Engineer: The target is a putative bacterial monooxygenase: MAREKHFDVIVIGGGQSGLAVGYYLRRTGLSYVILDDQEKAGGAWLQTWDSLKLFSPAEHSSLPGWVMPKDTEEYPRKDHVIQYLKDYEVRYKLPIERPVSVMGVQKHQQLFTLETSRGEYSSKAAGQCNRHMEKSLYS

The starting nanobody, numbered sequentially along its chain, is: QVQLVESGGGLVQAGGSLRLSCAASGSIASVEFLGWYRQAPGKQRELVAAIISTPFTIYADSVKGRFTLSRDNAKNTVYLQMNSLKPEDTAVYYCNVGDSGSYWGQGTQVTVSS

Analyst: Every structure and outcome here comes from computation, with no laboratory measurement behind it.

Engineer: What happens with Phe33 to Trp in the binder's CDR1, together with Pro55 to Thr in CDR2?

Analyst: Phe33 rests against the target's Tyr24, and Pro55 grazes target Lys135 and Leu137. The mutant is predicted to bind worse, so the start remains the parent sequence. Trp33 reaches target Thr28 as well as Tyr24, while Thr55 has no stable partner. Binder Leu47 loses target Leu30, and binder Asp99 trades target Tyr23 for a backbone hydrogen bond with Tyr24. The larger ring may unsettle the fit, but either mutation could be responsible.

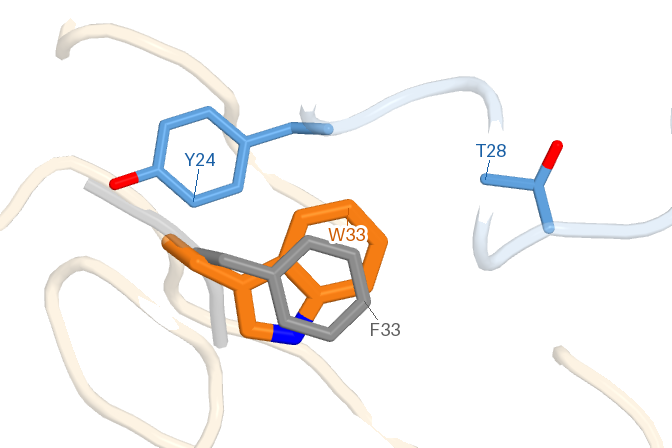
Phe33 to Trp beside target Tyr24 and Thr28, with the old side chain gray, the new one orange and target residues blue. These views use one predicted model apiece and draw its polar contacts as dashes; the description keeps to bonds found in a majority of the models.

Engineer: What about Ser53 to Leu with Phe56 to Leu, both in CDR2?

Analyst: Ser53 touches target Lys135, and Phe56 lies against target Val9, Val21, Gly127 and Leu137. This pair is predicted to boost binding and becomes the parent sequence. Leu53 settles onto Ala20 and Val21 of a target helix, while Leu56 makes only light contacts. Binder Glu32 gains a hydrogen bond to target Tyr24, although binder Asp99 loses target Tyr23. Covering the nonpolar helix surface with leucine plausibly helps, but neither mutation can be credited alone.

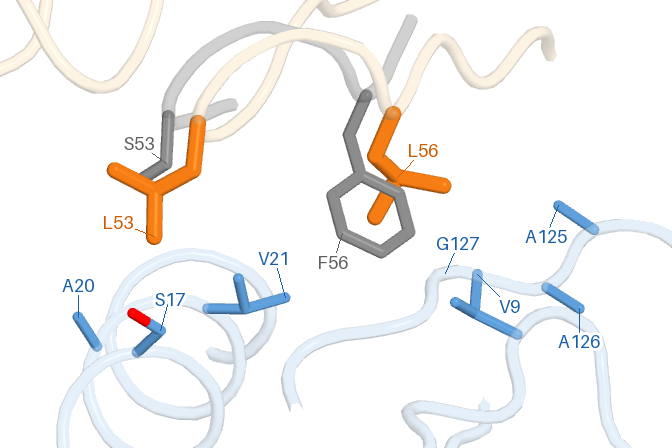
Ser53 to Leu and Phe56 to Leu near target Val9, Ala20, Val21 and Gly127.

Engineer: And Glu32 to Asp in CDR1?

Analyst: Glu32 leans on target Tyr24 and hydrogen bonds to it. The mutation is expected to reduce affinity and is dropped. Asp32 still touches the tyrosine but loses the bond, probably because it is one carbon shorter. Binder Leu53 also leaves target Ala20, and binder Asn96 loses its hydrogen bond to target Arg27.

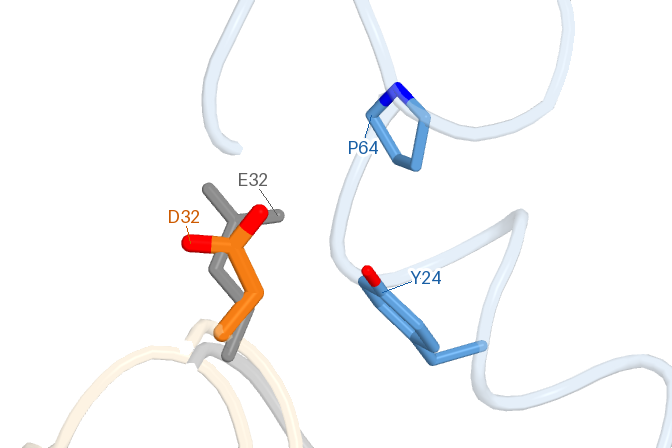
Glu32 to Asp with target Tyr24 and Pro64.

Engineer: How does Ile52 to Leu in CDR2 fare alongside Asn96 to Gly in CDR3?

Analyst: Ile52 nestles among Val21, Tyr24 and Leu25 on the target helix, and Asn96 bonds to target Arg27. The mutant ranks far worse than the parent sequence, which stays. No reliable binding arrangement emerges, so there are no new contacts to read. Altered branching at 52, the missing amide at 96, or both could be the cause.

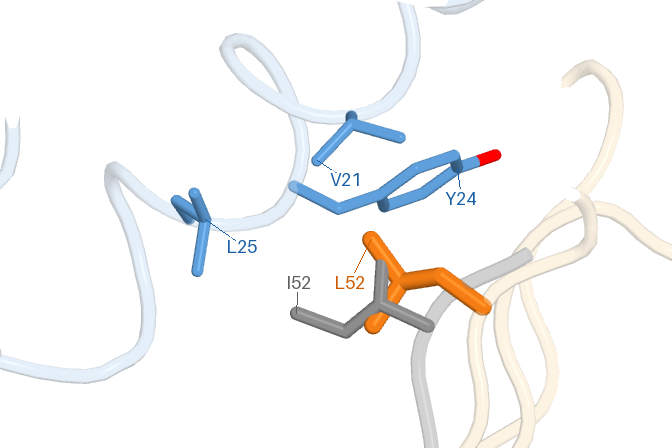
Ile52 to Leu among target Val21, Tyr24 and Leu25.

Engineer: What does Phe33 to Trp do by itself?

Analyst: In this parent sequence, Phe33 contacts target Tyr24 and Arg27. Tryptophan comes out behind in the prediction and is not kept. It adds target Thr28, but the nanobody shifts: its framework Tyr37 loses a hydrogen bond to the backbone of target Arg27, and its Leu47 leaves target Leu30. The extra bulk seems to cost more than it gains.

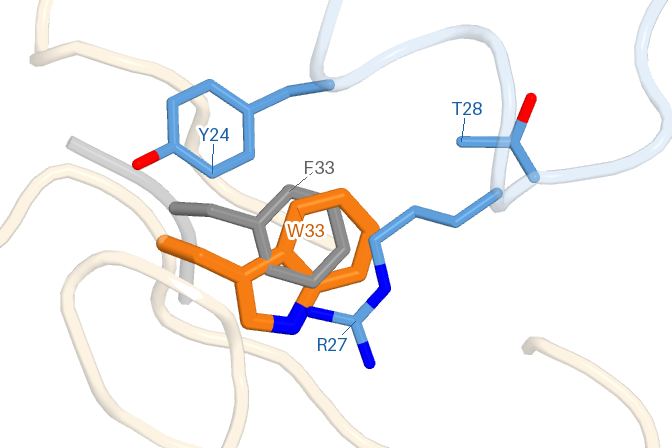
Phe33 to Trp against target Tyr24, Arg27 and Thr28.

Engineer: Suppose CDR2 carries Ile52 to Glu and Ile58 to Tyr.

Analyst: Ile52 sits against target Val21, Tyr24 and Leu25, and Ile58 against target Thr28 and Leu30. Together the mutations are predicted to diminish binding sharply, and both are discarded. The nanobody cannot be placed with confidence. Burying a charge among nonpolar side chains is probably costly, and tyrosine may crowd its site, but their effects are not separated.

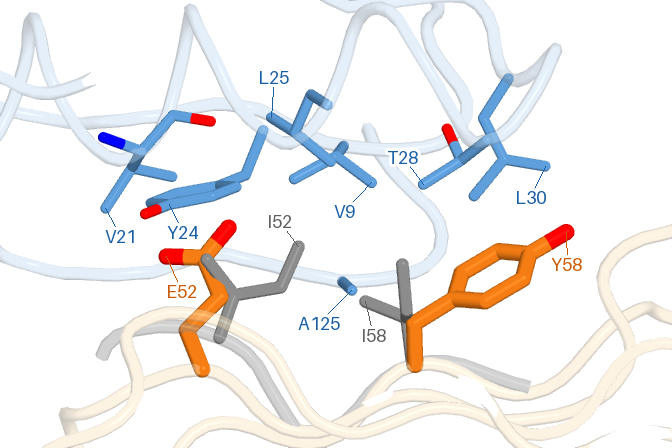
Ile52 to Glu and Ile58 to Tyr, overlaid on the parent sequence's pose near target Val21, Tyr24, Leu25, Thr28 and Leu30.

Engineer: What about Leu53 to Gly with Leu56 to Lys?

Analyst: Leu53 covers target Ala20 and Val21, while Leu56 brushes target Val9, Val21 and Ala125 through Gly127. This mutant is predicted to bind far worse, so both leucines stay. It yields no dependable complex. Glycine presumably gives up the nonpolar packing, while lysine brings a charge to a surface poorly suited to it.

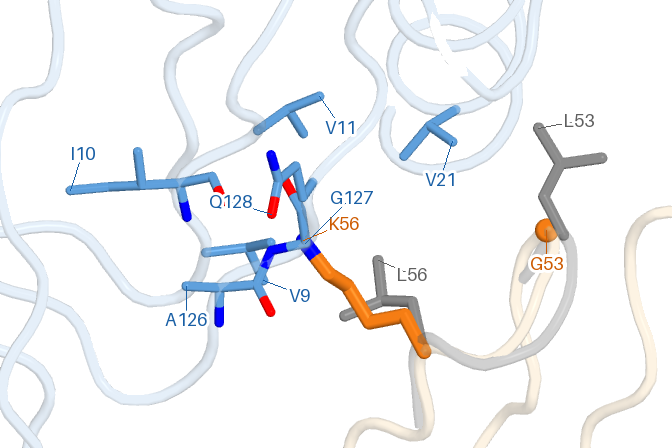
Leu53 to Gly and Leu56 to Lys, overlaid on the parent sequence's pose near target Val9, Val21, Ala126 and Gly127.

Engineer: And Phe33 to Val?

Analyst: The phenyl ring lies against target Tyr24 and Arg27. Replacing it is expected to reduce affinity greatly, and Phe33 is retained. The mutant has no convincing placement on the target. Valine is hydrophobic too, but likely lacks the reach and flat face that this spot needs.

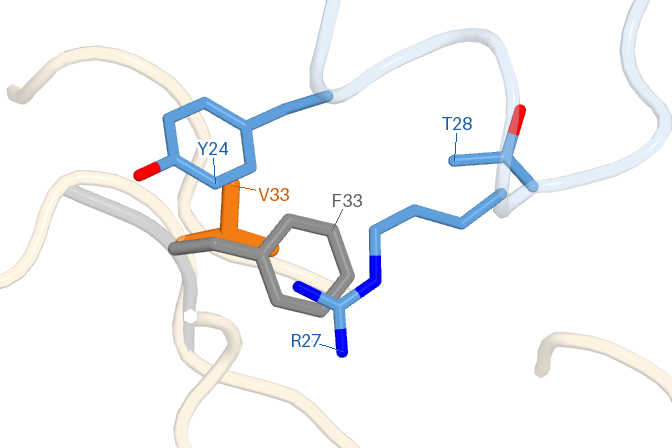
Phe33 to Val, superimposed on the parent sequence's pose beside target Tyr24, Arg27 and Thr28.

Engineer: How about Ile52 to Met, with Gly101 to Phe in CDR3?

Analyst: Ile52 meets target Val21, Tyr24 and Leu25, whereas Gly101 only skims target Arg27. The pair ranks worse and is set aside. Met52 keeps Val21 and Leu25 but loses Tyr24, which Phe101 merely grazes. Binder Asp99 and Ser102 gain hydrogen bonds, yet binder Phe33, Leu53 and Asp61 lose their packing against target Arg27, Ala20 and Lys124, respectively. The new bonds apparently do not repay the looser fit.

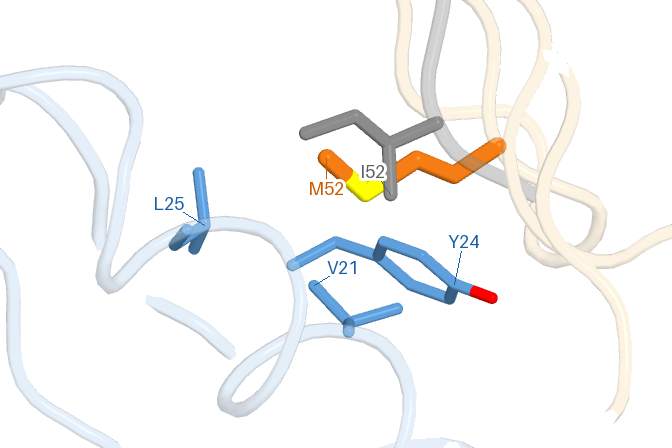
Ile52 to Met among target Val21, Tyr24 and Leu25.

Engineer: What comes of Glu32 to Val with Leu56 to Lys?

Analyst: Glu32 bonds to target Tyr24, and Leu56 lightly touches the patch around target Val9 and Val21. The mutant comes out far behind in the prediction, leaving the parent sequence unchanged. Its position on the target is uncertain. Valine cannot make the side-chain hydrogen bond, and lysine is again a suspect, though it is never tested alone.

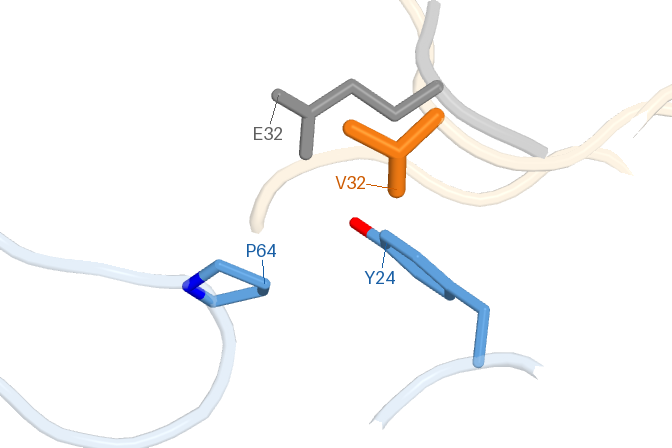
Glu32 to Val, superimposed on the parent sequence's pose beside target Tyr24 and Pro64.

Engineer: And Ile58 to Val?

Analyst: Ile58 contacts target Thr28 at the helix end and Leu30 in the following loop. Valine is expected to enhance affinity and joins the parent sequence. One carbon smaller, it keeps Leu30 and releases Thr28. It may relieve crowding, although the contacts alone do not explain the gain.

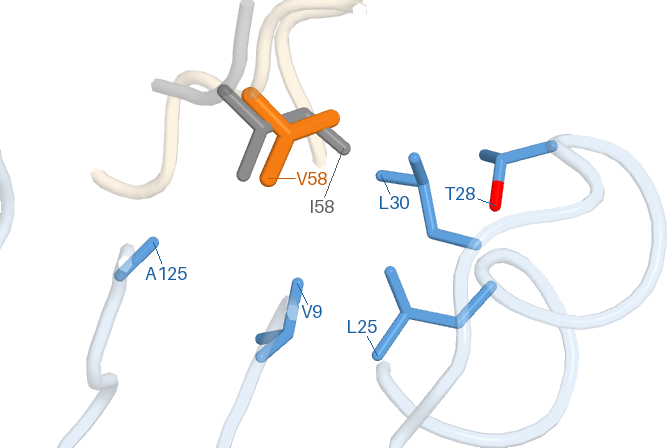
Ile58 to Val near target Leu25, Thr28 and Leu30.

Engineer: What does Gly98 to Leu do in CDR3?

Analyst: Gly98 makes only faint contact with target Tyr24 and Arg27. Predicted binding is essentially unchanged, so glycine stays. Leu98 presses against both residues, and binder Phe33, Tyr37 and Pro55 gain contacts with target Thr28, Arg27 and Leu137, respectively. There seems to be room here, but filling it brings no clear benefit.

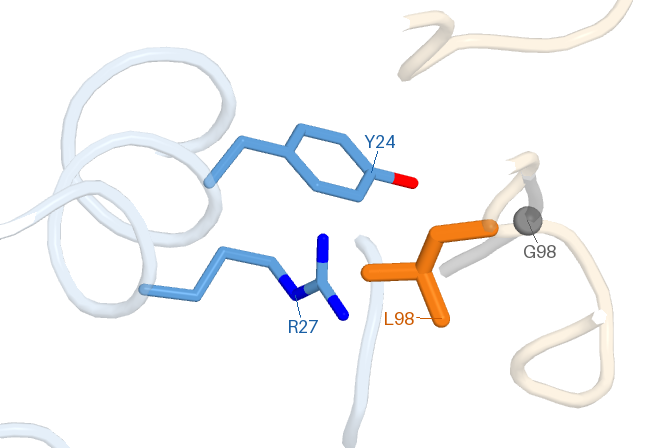
Gly98 to Leu beside target Tyr24 and Arg27.

Engineer: How does Phe33 to Trp fare with Val58 in place?

Analyst: Phe33 still rests on target Tyr24 and Arg27. The mutant is predicted to bind worse and is not carried forward. Trp33 keeps those partners and adds target Thr28 with no evident loss elsewhere, so the contacts leave this result unexplained. Across the variants, phenylalanine appears to be the best fit.

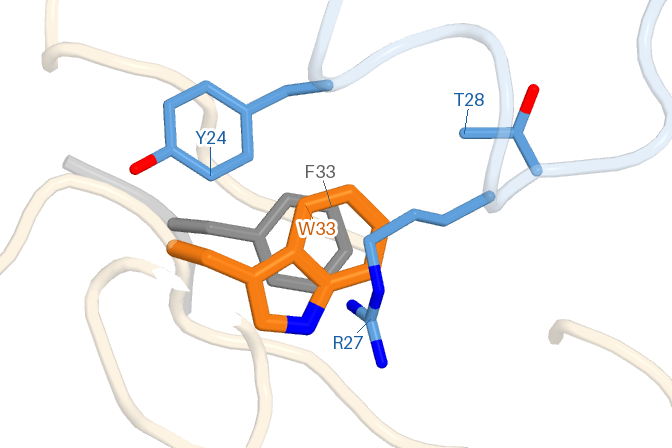
Phe33 to Trp with target Tyr24, Arg27 and Thr28.

Engineer: What about Ile52 to Ala?

Analyst: Ile52 fills the space between target Val21, Tyr24 and Leu25. Alanine ranks far worse, so isoleucine remains. No trustworthy bound structure results. A lone methyl group probably leaves a gap against the helix, and this single mutation suggests that position 52 matters in itself.

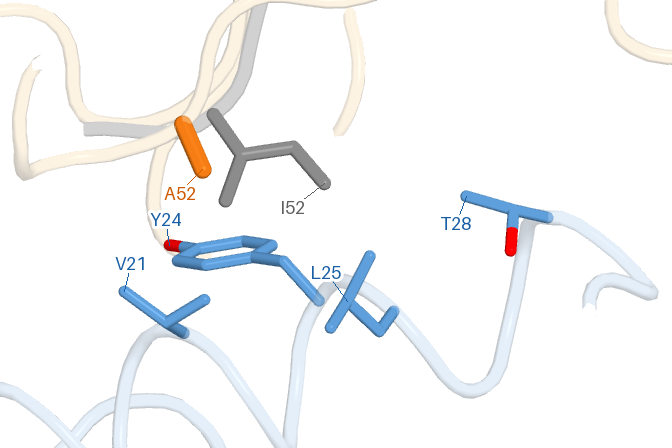
Ile52 to Ala near target Val21, Tyr24, Leu25 and Thr28.

Engineer: And Glu32 to Phe?

Analyst: Glu32 offers target Tyr24 both packing and a hydrogen bond. The mutation is predicted to diminish binding greatly and is rejected. Phe32 touches target Ala20 and Tyr24 but cannot form that bond. Meanwhile binder Ile52, Leu53 and Asp61 lose their packing against target Tyr24, Ala20 and Lys124, respectively. The ring may displace its neighbors as well as removing a polar contact.

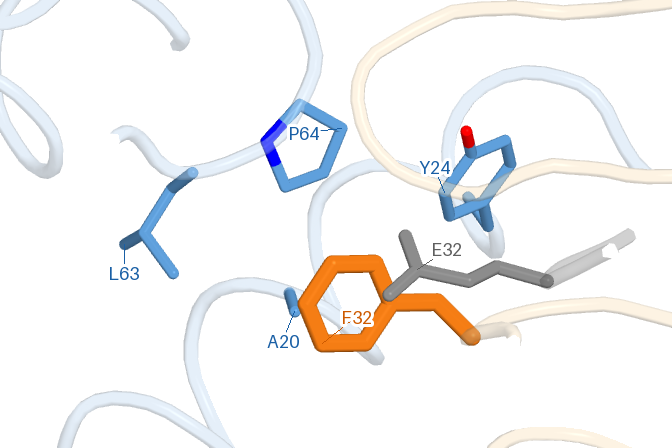
Glu32 to Phe near target Ala20, Tyr24, Leu63 and Pro64.

Engineer: Which design is best overall?

Analyst: The one carrying Ser53 to Leu, Phe56 to Leu and Ile58 to Val. It ranks far better than the start, with moderate confidence in its predicted interface. Its sequence is: QVQLVESGGGLVQAGGSLRLSCAASGSIASVEFLGWYRQAPGKQRELVAAIILTPLTVYADSVKGRFTLSRDNAKNTVYLQMNSLKPEDTAVYYCNVGDSGSYWGQGTQVTVSS

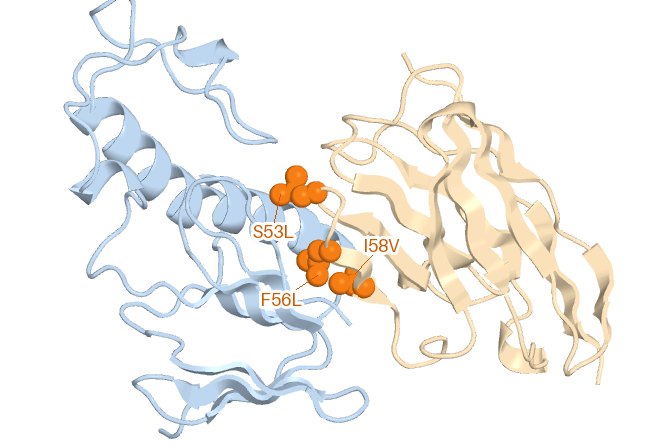
The final complex, with the target pale blue, the binder pale orange and side chains that differ from the start as orange spheres.

Engineer: What does this target want from a binder?

Analyst: The predictions favor a closely fitted, mostly nonpolar surface along the target helix from Ala20 to Thr28. On the binder, that means branched Ile52 against target Val21, Tyr24 and Leu25, aromatic Phe33 against target Tyr24 and Arg27, and Glu32, long enough to hydrogen bond to Tyr24. Leucines at binder positions 53 and 56 are favored as a pair, as is compact Val58 against target Leu30.

Around this core lie contacts that no mutation tests directly. Binder Tyr37, Asp99 and Ser100 hydrogen bond with target Arg27, binder Leu47 covers target Thr28 and Leu30, and binder Asp61 forms a salt bridge with target Lys124.

The predictions argue against shrinking or enlarging binder Phe33, shortening Glu32 or making it nonpolar, and trimming Ile52. Other replacements at 52, glycine at 53 and lysine at 56 also look unfavorable, though only in paired mutants. Side chains that fit their sites appear to count for more than added contacts.